The surface this binder covers centres on a helix and nearby loops of a YdaS family helix-turn-helix protein from Arsenophonus, where polar and charged side chains lie beside hydrophobic ones. The binder is a nanobody, which meets this surface with its framework as well as its CDR loops.

Target sequence: MERQTKEKIMSRYTQAEIANYFGCKQQSVAQWLSRSIPSQRVIPLCEMLKWNITPHELRPDIYPNPTDGIPADKQNTI

Starting nanobody: QVQLQESGGGLVQAGGSLRLSCAASGSVSSLSDAGWYRQAPGKQREFVAISLSHSIHYAGSVKGRFTISRDNAKNTVYLQMNSLEPEDTAVYYCNVYVNEKEYWGQGTQVTVSA

The two are predicted to dock like this:
Amino acid sequence: MERQTKEKIMSRYTQAEIANYFGCKQQSVAQWLSRSIPSQRVIPLCEMLKWNITPHELRPDIYPNPTDGIPADKQNTI
Amino acid sequence: QVQLQESGGGLVQAGGSLRLSCAASGSVSSLSDAGWYRQAPGKQREFVAISLSHSIHYAGSVKGRFTISRDNAKNTVYLQMNSLEPEDTAVYYCNVYVNEKEYWGQGTQVTVSA
Repeated sequence: MERQTKEKIMSRYTQAEIANYFGCKQQSVAQWLSRSIPSQRVIPLCEMLKWNITPHELRPDIYPNPTDGIPADKQNTI
Repeated sequence: QVQLQESGGGLVQAGGSLRLSCAASGSVSSLSDAGWYRQAPGKQREFVAISLSHSIHYAGSVKGRFTISRDNAKNTVYLQMNSLEPEDTAVYYCNVYVNEKEYWGQGTQVTVSA
């Protein structure tokens, strides 16, 4: 995961808080932040962050367009 | 361990419909998060649709034409593809997240002829 993207996430929540939200181990979240988030966790994480981060920012390899996966009513966020 | 079996692909004329299925078996008690991705020759794999516990999301290019659904009793996710266009030609992959692990199907070919 890119440093700037990781910093965006960590400015809002700790790894423990993210893990609690997903009902998973903190080590799993640490692995997501150091490597990459699983494809199926991208949109739920964007929802948790109130779409202040996009699927494209998290996984540009599978969300190649900047608005991929974003609901139409959220595309005006910030 | 989870195994995924995809089916329902094939050759169809433009304007036609196909329904893809992806059945999960093995260490699966329920299928809560499942999605579909596709890869055309010479292109990157791209998001198509995802079904989450509370929401469903689509790529803009397929919205209104494709519908994701699931049958949790059968541990199966579906992609109904209507109004198919030649640009929809790709290998379609199902993807599930179970027990903190990500699983991908082998892919099924969809070919849409003009």

Numbering is sequential along each chain, not by an antibody scheme. Target residues are identified as such, and all others are the binder's. Each trial mutates the running best, initially the starting nanobody, and is compared with it. The structures and changes in binding are all computed, not measured.

## Trial 1: G35L/H57F

Q: G35 in CDR1 grazes target Q40, while H57 in CDR2 rests on target I43 and hydrogen-bonds to target E47. What does G35L/H57F do?

A: Predicted binding is weaker, and the starting design stays. No reliable pose emerges. Phenylalanine cannot make the hydrogen bond and leucine may crowd the interface, so either could be responsible.

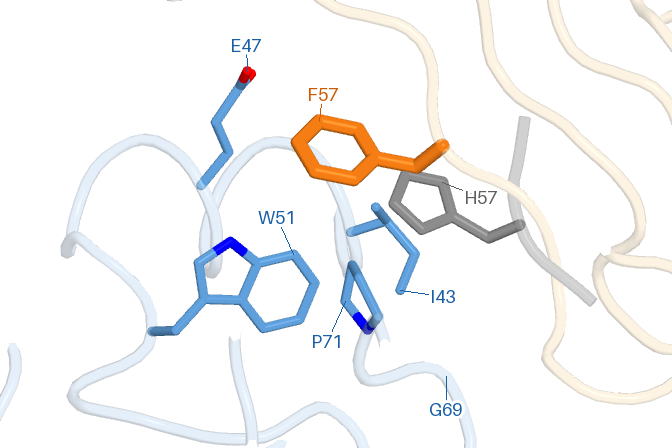
H57F near target I43 and E47, with the old side chain gray, the new one orange and target residues blue. Only one of the repeated predictions is pictured each time, with dashes for its possible hydrogen bonds; only those that persist from model to model count as bonds in the text.

## Trial 2: A34T/Y97M

Q: A34 in CDR1 brushes target Q40, and Y97 in CDR3 lies against target P38, Q40 and R41. How does A34T/Y97M fare?

A: It is a better predicted binder and becomes the running best. T34 remains peripheral, and M97 keeps contact with target P38 and Q40. E100 trades a hydrogen bond to target S28 for a salt bridge with target R41, perhaps because the slimmer methionine leaves room. Elsewhere, Q44 reaches target P64, L52 leaves target I43, and E46 nears the like charge of target D68.

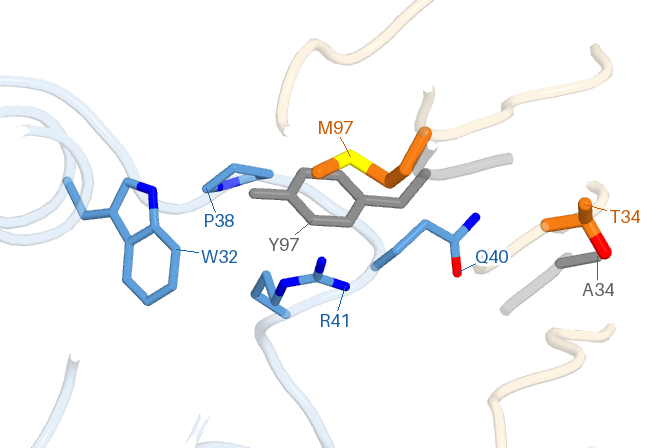
A34T/Y97M beside target P38, Q40 and R41.

## Trial 3: L52E/H57M

Q: In CDR2, L52 sits against target P44 and H57 against target I43. What follows from L52E/H57M?

A: A large predicted loss follows, with no dependable pose. Glutamate may be ill suited to a nonpolar patch near acidic target E47, though its effect cannot be separated from methionine's.

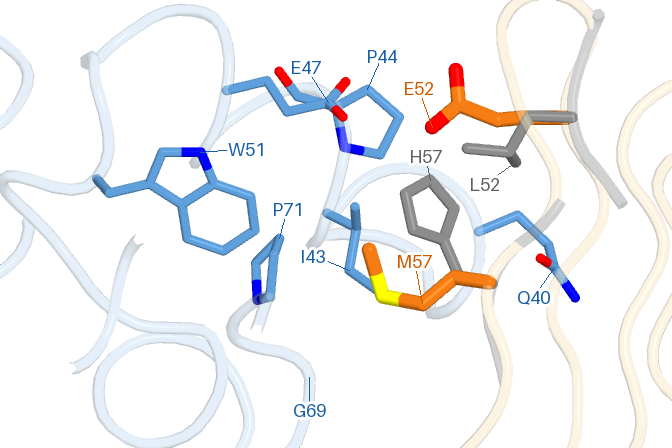
L52E/H57M laid onto the earlier pose, near target I43, P44 and E47.

## Trial 4: T34A/E100I/E102D

Q: T34 skims target Q40. In CDR3, E100 touches target C24 and pairs with target R41, while E102 lies against target P38 and hydrogen-bonds to target S39, including its backbone. What about T34A/E100I/E102D?

A: It is predicted to be very harmful, and the binder cannot be placed reliably. Isoleucine cannot form the salt bridge, and the shorter aspartate may fall short of target S39.

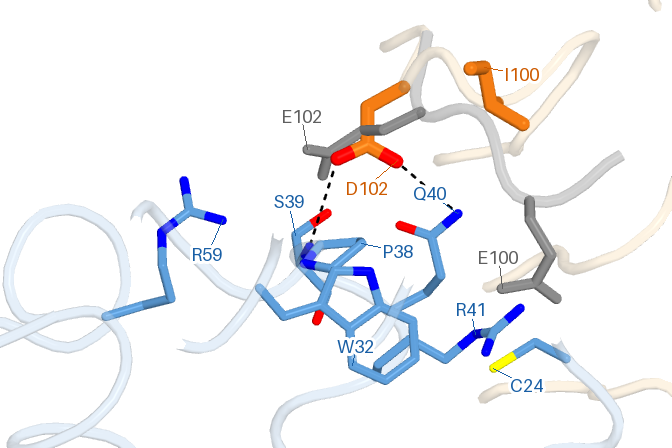
E100I/E102D with target C24, S39 and R41.

## Trial 5: D33E/T34V/N95S

Q: D33 in CDR1 contacts target Q40 and forms a salt bridge with target R41. T34 brushes that same glutamine, and N95 in CDR3 hydrogen-bonds to it. How does D33E/T34V/N95S compare?

A: It is a poorer predicted binder. E33 keeps the salt bridge, V34 stays marginal, and S95 hydrogen-bonds to target S39 and Q40. The cost may lie elsewhere: E100 loses target R41, M97 loses target Q40, and Q44 loses target P64.

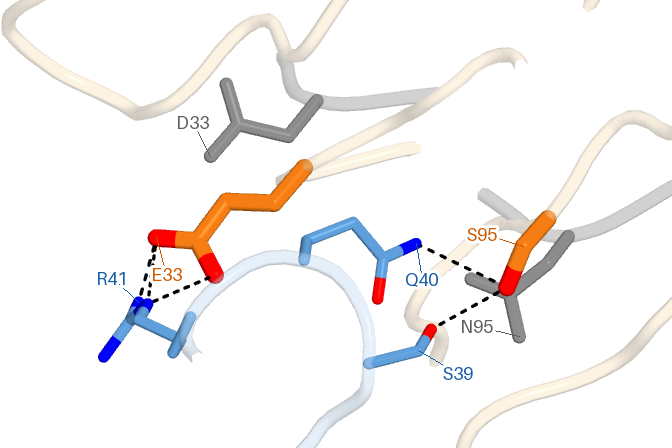
D33E/N95S facing target S39, Q40 and R41.

## Trial 6: D33P/I50R/E102N

Q: D33 pairs with target R41, I50 in CDR2 leans on target Q40 and I43, and E102 hydrogen-bonds to target S39. What is the effect of D33P/I50R/E102N?

A: Predicted binding is much weaker, and the pose is uncertain. A long, charged arginine may fit badly by target I43, while proline could distort CDR1 and asparagine shortens the reach of position 102.

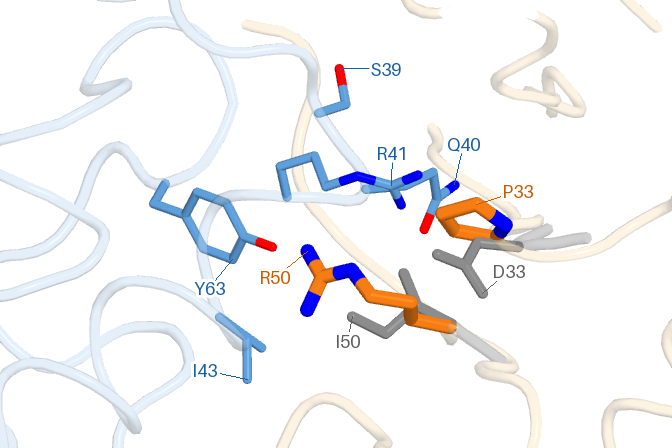
D33P/I50R overlaid on the earlier pose, with target Q40, R41 and I43.

## Trial 7: L52S/N95H/E102Q

Q: L52 touches target P44, while N95 and E102 hydrogen-bond to target Q40 and S39, respectively. What does L52S/N95H/E102Q bring?

A: It is predicted to destabilize the complex greatly, leaving no trustworthy pose. Glutamine keeps glutamate's length but not its charge, which may matter, as may the bulk of a ring at 95.

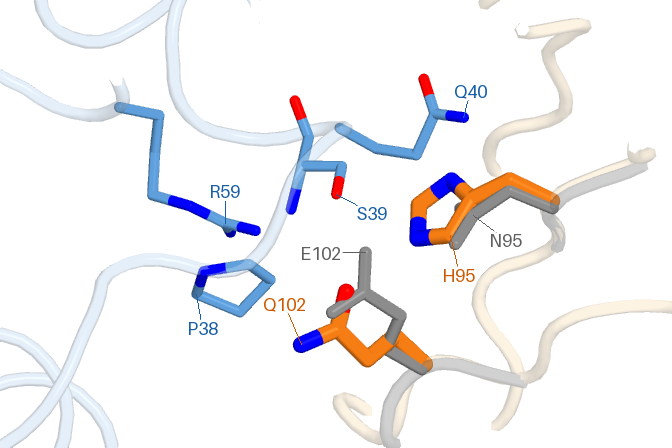
N95H/E102Q placed on the earlier pose, by target S39, Q40 and R59.

## Trial 8: L52M/E102V

Q: L52 rests on target P44, and E102 engages target P38 and S39. How does L52M/E102V turn out?

A: The predicted loss is large, with no convincing pose. Valine's side chain cannot accept hydrogen bonds, making it a likelier cause than the conservative methionine, though neither is tested alone.

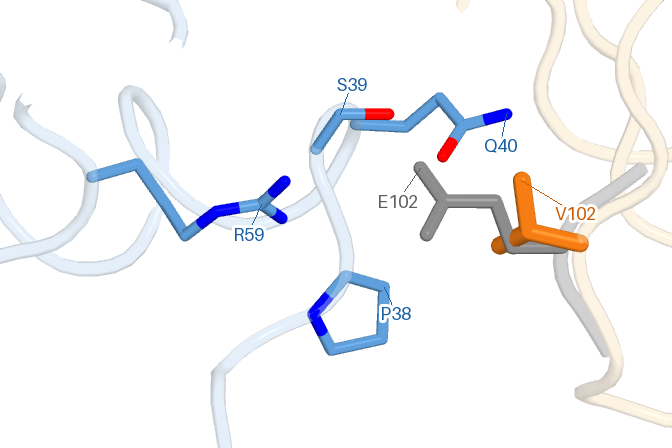
E102V near target P38, S39 and R59.

## Trial 9: D33N/N95E

Q: D33 touches target Q40 and pairs with target R41, and N95 hydrogen-bonds to target Q40. What happens when D33N/N95E moves a negative charge from CDR1 to CDR3?

A: The exchange is predicted to be helpful and gives the new running best. N33 keeps target Q40 but loses the salt bridge, while E95 hydrogen-bonds to target S39 and Q40 and lies against the latter. M97 gains target R41, and E102 gains a salt bridge with target R59, now hydrogen-bonding to target S39 only at its backbone. These gains may outweigh the departure of Y37 from target S39 and R45 from target I62.

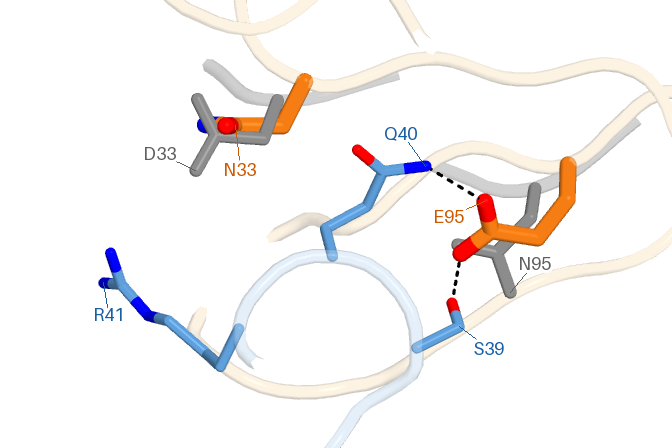
D33N/N95E with target S39, Q40 and R41.

## Trial 10: I50F/S51L

Q: In CDR2, I50 now only skims target Q40, I43 and Y63, and S51 grazes target Q40. What comes of enlarging them with I50F/S51L?

A: The result is a far poorer predicted binder with no settled pose. Light contact need not mean spare room, and the larger side chains may crowd the interface or disturb CDR2.

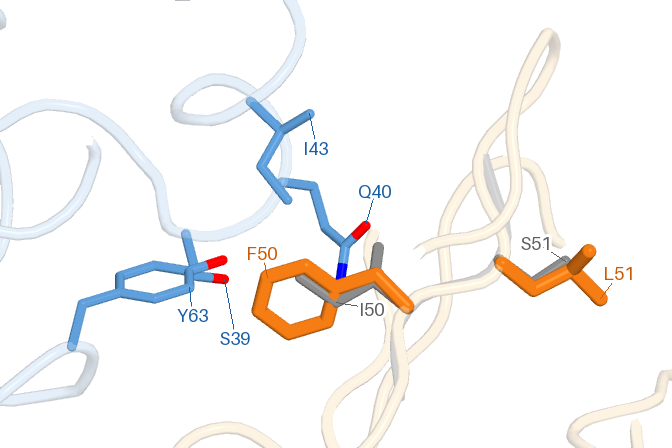
I50F/S51L laid onto the earlier pose, beside target Q40, I43 and Y63.

## Trial 11: N33Y/T34I

Q: N33 lies against target Q40, and T34 makes a backbone hydrogen bond to it. How does N33Y/T34I fare?

A: Predicted binding is far weaker, and the binder's placement is unclear. Added bulk could push this stretch of CDR1 away from target Q40.

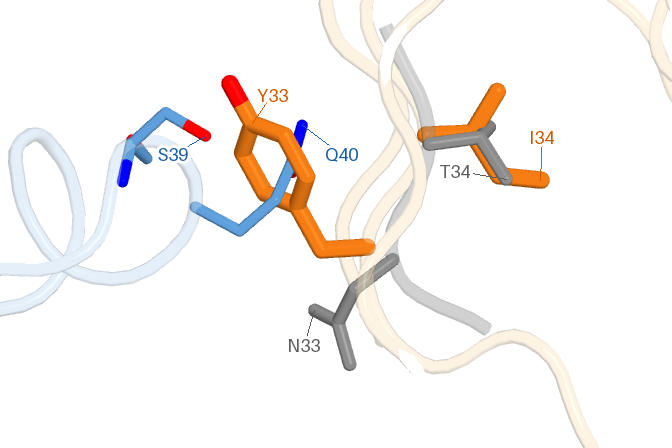
N33Y/T34I superimposed on the earlier pose, near target S39 and Q40.

## Trial 12: N33D/L52T

Q: N33 contacts target Q40, and L52 contacts target Q40 and P44. What does N33D/L52T do?

A: The pair is predicted to be very harmful and yields no reliable pose. Aspartate was accepted at 33 alongside N95, so it may be unfavorable now that E95 adds negative charge. Threonine's share is unresolved.

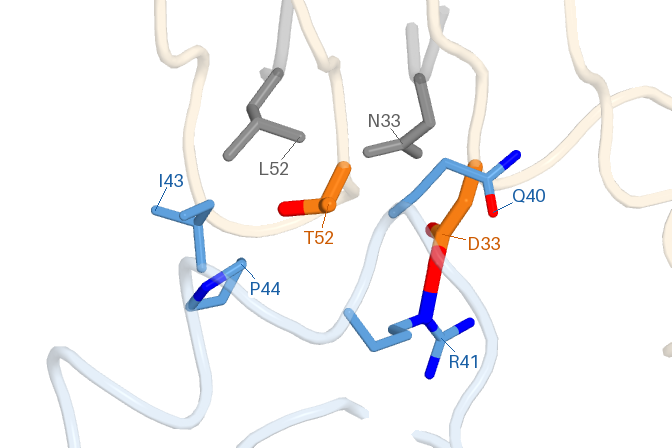
N33D/L52T with target Q40, R41 and P44.

## Trial 13: G35Q/M97H

Q: G35 just reaches target Q40, and M97 lies across target P38, Q40 and R41. What is the outcome of G35Q/M97H?

A: It brings a large predicted loss. The binder shifts, and both new side chains touch the target only lightly. Y37 gains a hydrogen bond to target S39, as do S55 and H57 to target E47. These apparently cannot make up for looser packing at 97, N33 and T34 losing target Q40, and Q44 losing target P64.

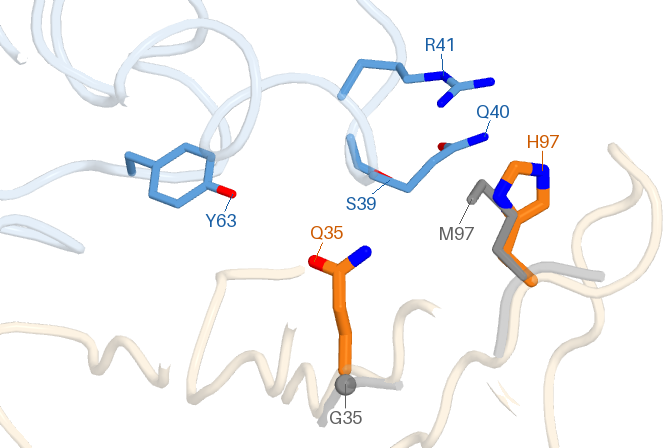
G35Q/M97H near target S39, Q40 and R41, with the old binder laid onto the new pose.

## Trial 14: L52T/S55K/H57Y

Q: In CDR2, L52 touches target Q40 and P44, S55 has no lasting contact, and H57 rests on target I43. How does L52T/S55K/H57Y compare?

A: Predicted binding is much stronger, and this becomes the running best. K55 forms a salt bridge with target E47, and Y57 hydrogen-bonds to that glutamate while lying against it and target I43. T52 makes only glancing contact, and R45 regains target I62. Engaging target E47 is the likely benefit, although no mutation is isolated.

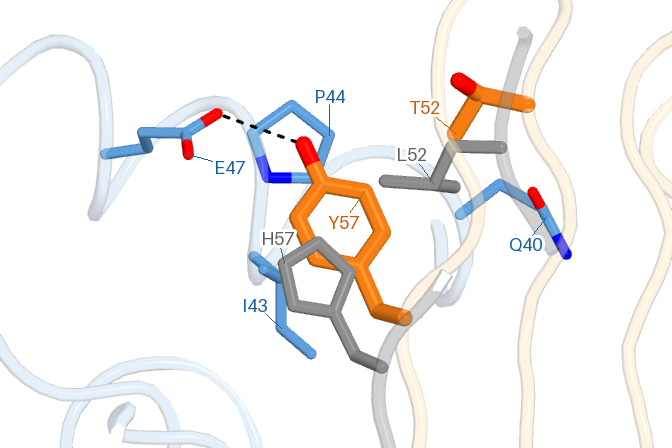
L52T/H57Y beside target I43, P44 and E47.

## Trial 15: E100Y/E102D

Q: E100 touches target C24 and pairs with target R41, while E102 links the backbone of target S39 with target R59. What follows from E100Y/E102D?

A: The mutations are predicted to destabilize the complex severely, and no clear pose results. Tyrosine gives up a salt bridge, and aspartate may be too short to span glutamate's partners.

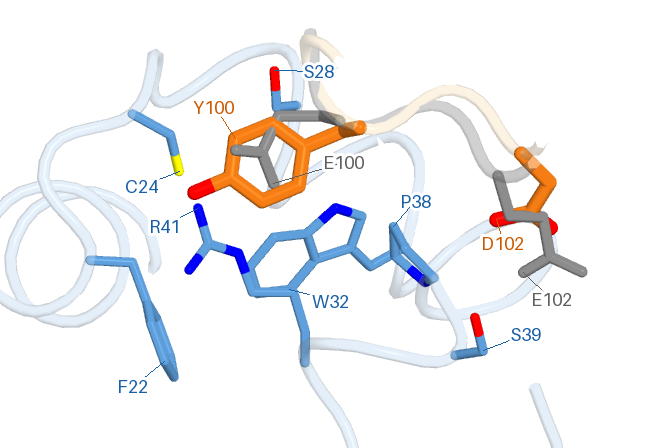
E100Y/E102D on the earlier pose, with target C24, S39 and R41.

## Trial 16: N33D/S51T/E100T

Q: N33 rests on target Q40, S51 brushes it, and E100 meets target C24 and R41. What about N33D/S51T/E100T?

A: This is a much poorer predicted binder, with an uncertain pose. Threonine at 100 cannot keep the salt bridge, and D33 may again sit badly with E95.

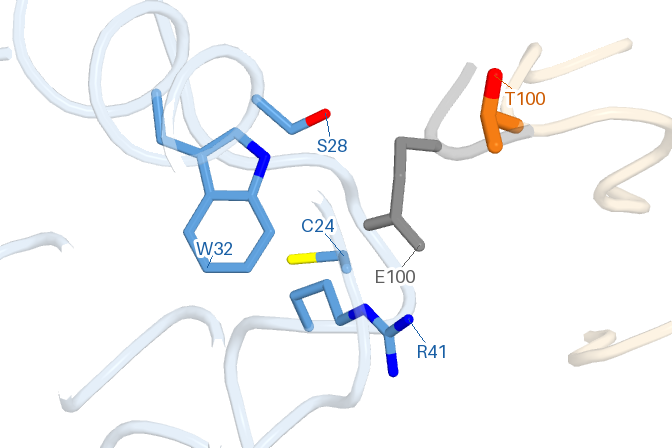
E100T overlaid on the earlier pose, near target C24 and R41.

## Trial 17: E100F/E102Y

Q: E100 and E102 form salt bridges with target R41 and R59, respectively. How do the aromatic rings of E100F/E102Y fare?

A: They produce a large predicted loss and no dependable pose. Ring packing probably cannot replace charge pairing at this basic part of the target.

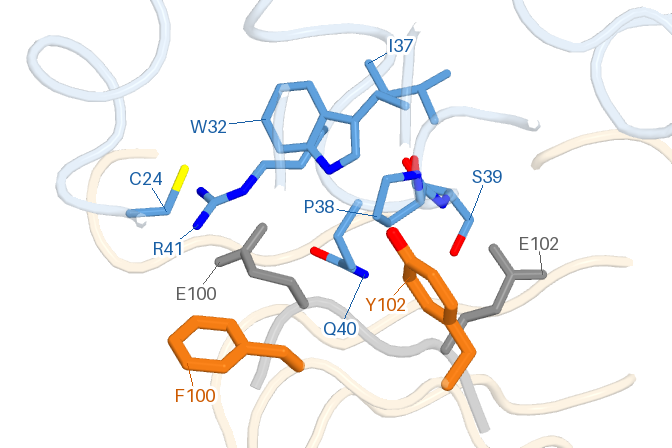
E100F/E102Y laid onto the earlier pose, by target W32, P38, S39 and R41.

## Trial 18: S32D/S53R

Q: Neither S32 in CDR1 nor S53 in CDR2 touches the target consistently. What does S32D/S53R do?

A: It is predicted to be harmless but no real help, so the running best stays. Neither new side chain finds a steady partner, probably because both lie outside the interface.

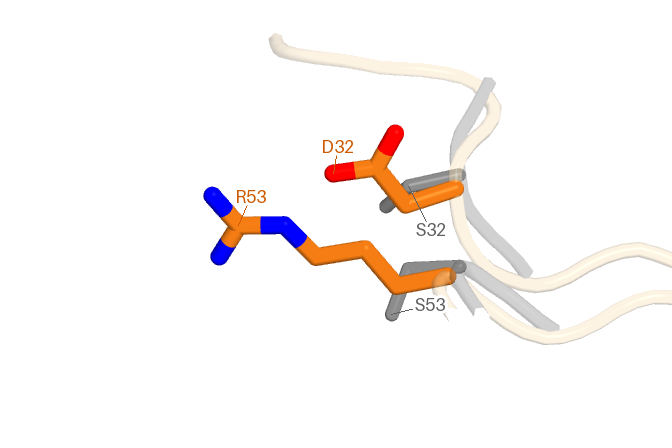
S32D/S53R, with no target residue close enough to draw.

## Trial 19: S53R/N99D

Q: Like S53, N99 in CDR3 lacks a lasting target contact. What is the effect of S53R/N99D?

A: Predicted binding is about the same, and the mutations are not kept. R53 and D99 also make no steady contact, suggesting that added charge matters little without a partner in reach.

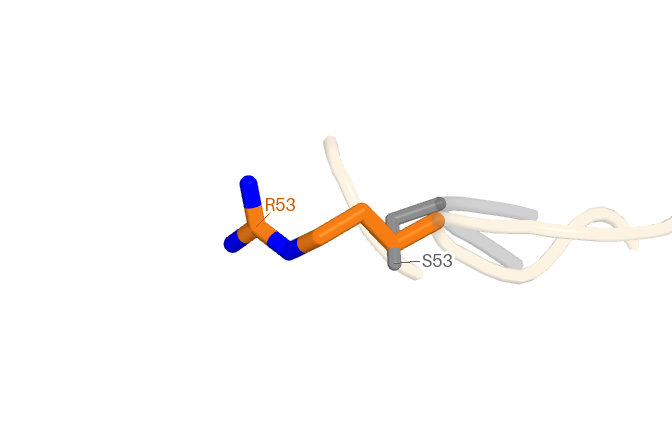
S53R, with no target residue near enough to show.

## What this target wants

The overall best is the design from trial 14, carrying D33N/A34T/L52T/S55K/H57Y/N95E/Y97M. It is a far better predicted binder than the start, and its interface is modelled with confidence.

Final sequence: QVQLQESGGGLVQAGGSLRLSCAASGSVSSLSNTGWYRQAPGKQREFVAISTSHKIYYAGSVKGRFTISRDNAKNTVYLQMNSLEPEDTAVYYCEVMVNEKEYWGQGTQVTVSA

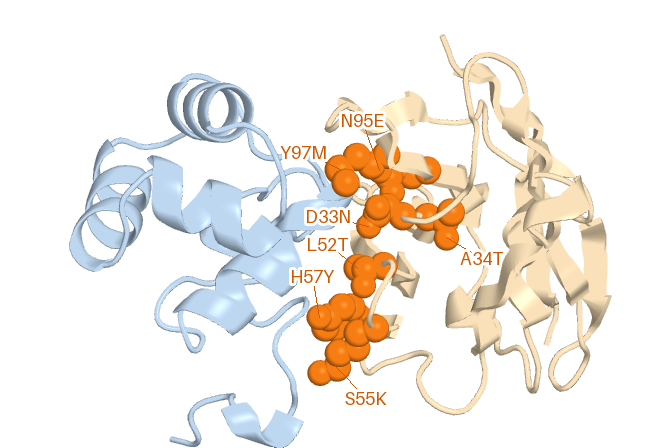
The final complex, with the target pale blue, the binder pale orange and side chains that differ from the start as orange spheres.

The predictions favor a polar centre around target S39 and Q40. E95 hydrogen-bonds to both, supported by N33, the backbone of T34 and a flexible, nonpolar M97 across target P38, Q40 and R41. Around this centre they favor complementary charges: glutamates at 100 and 102 for target R41 and R59, and lysine at 55 for target E47. Tyrosine at 57 appears to suit a mixed site, offering a ring to target I43 and a hydrogen bond to target E47.

The framework supplies further packing, though no trial mutates it. F47 lies against target I43, Y63 and G69 and shares a backbone hydrogen bond with target I62, while Y37, Q44, R45 and E46 cover target I62 and P64.

The predictions argue against replacing E100 or E102, even with aspartate at 102, against adding bulk at G35 or I50, and against combining D33 with E95. Positions 32, 53 and 99 appear tolerant of the charges tried. Because every trial combines mutations, these preferences for individual positions remain inferences.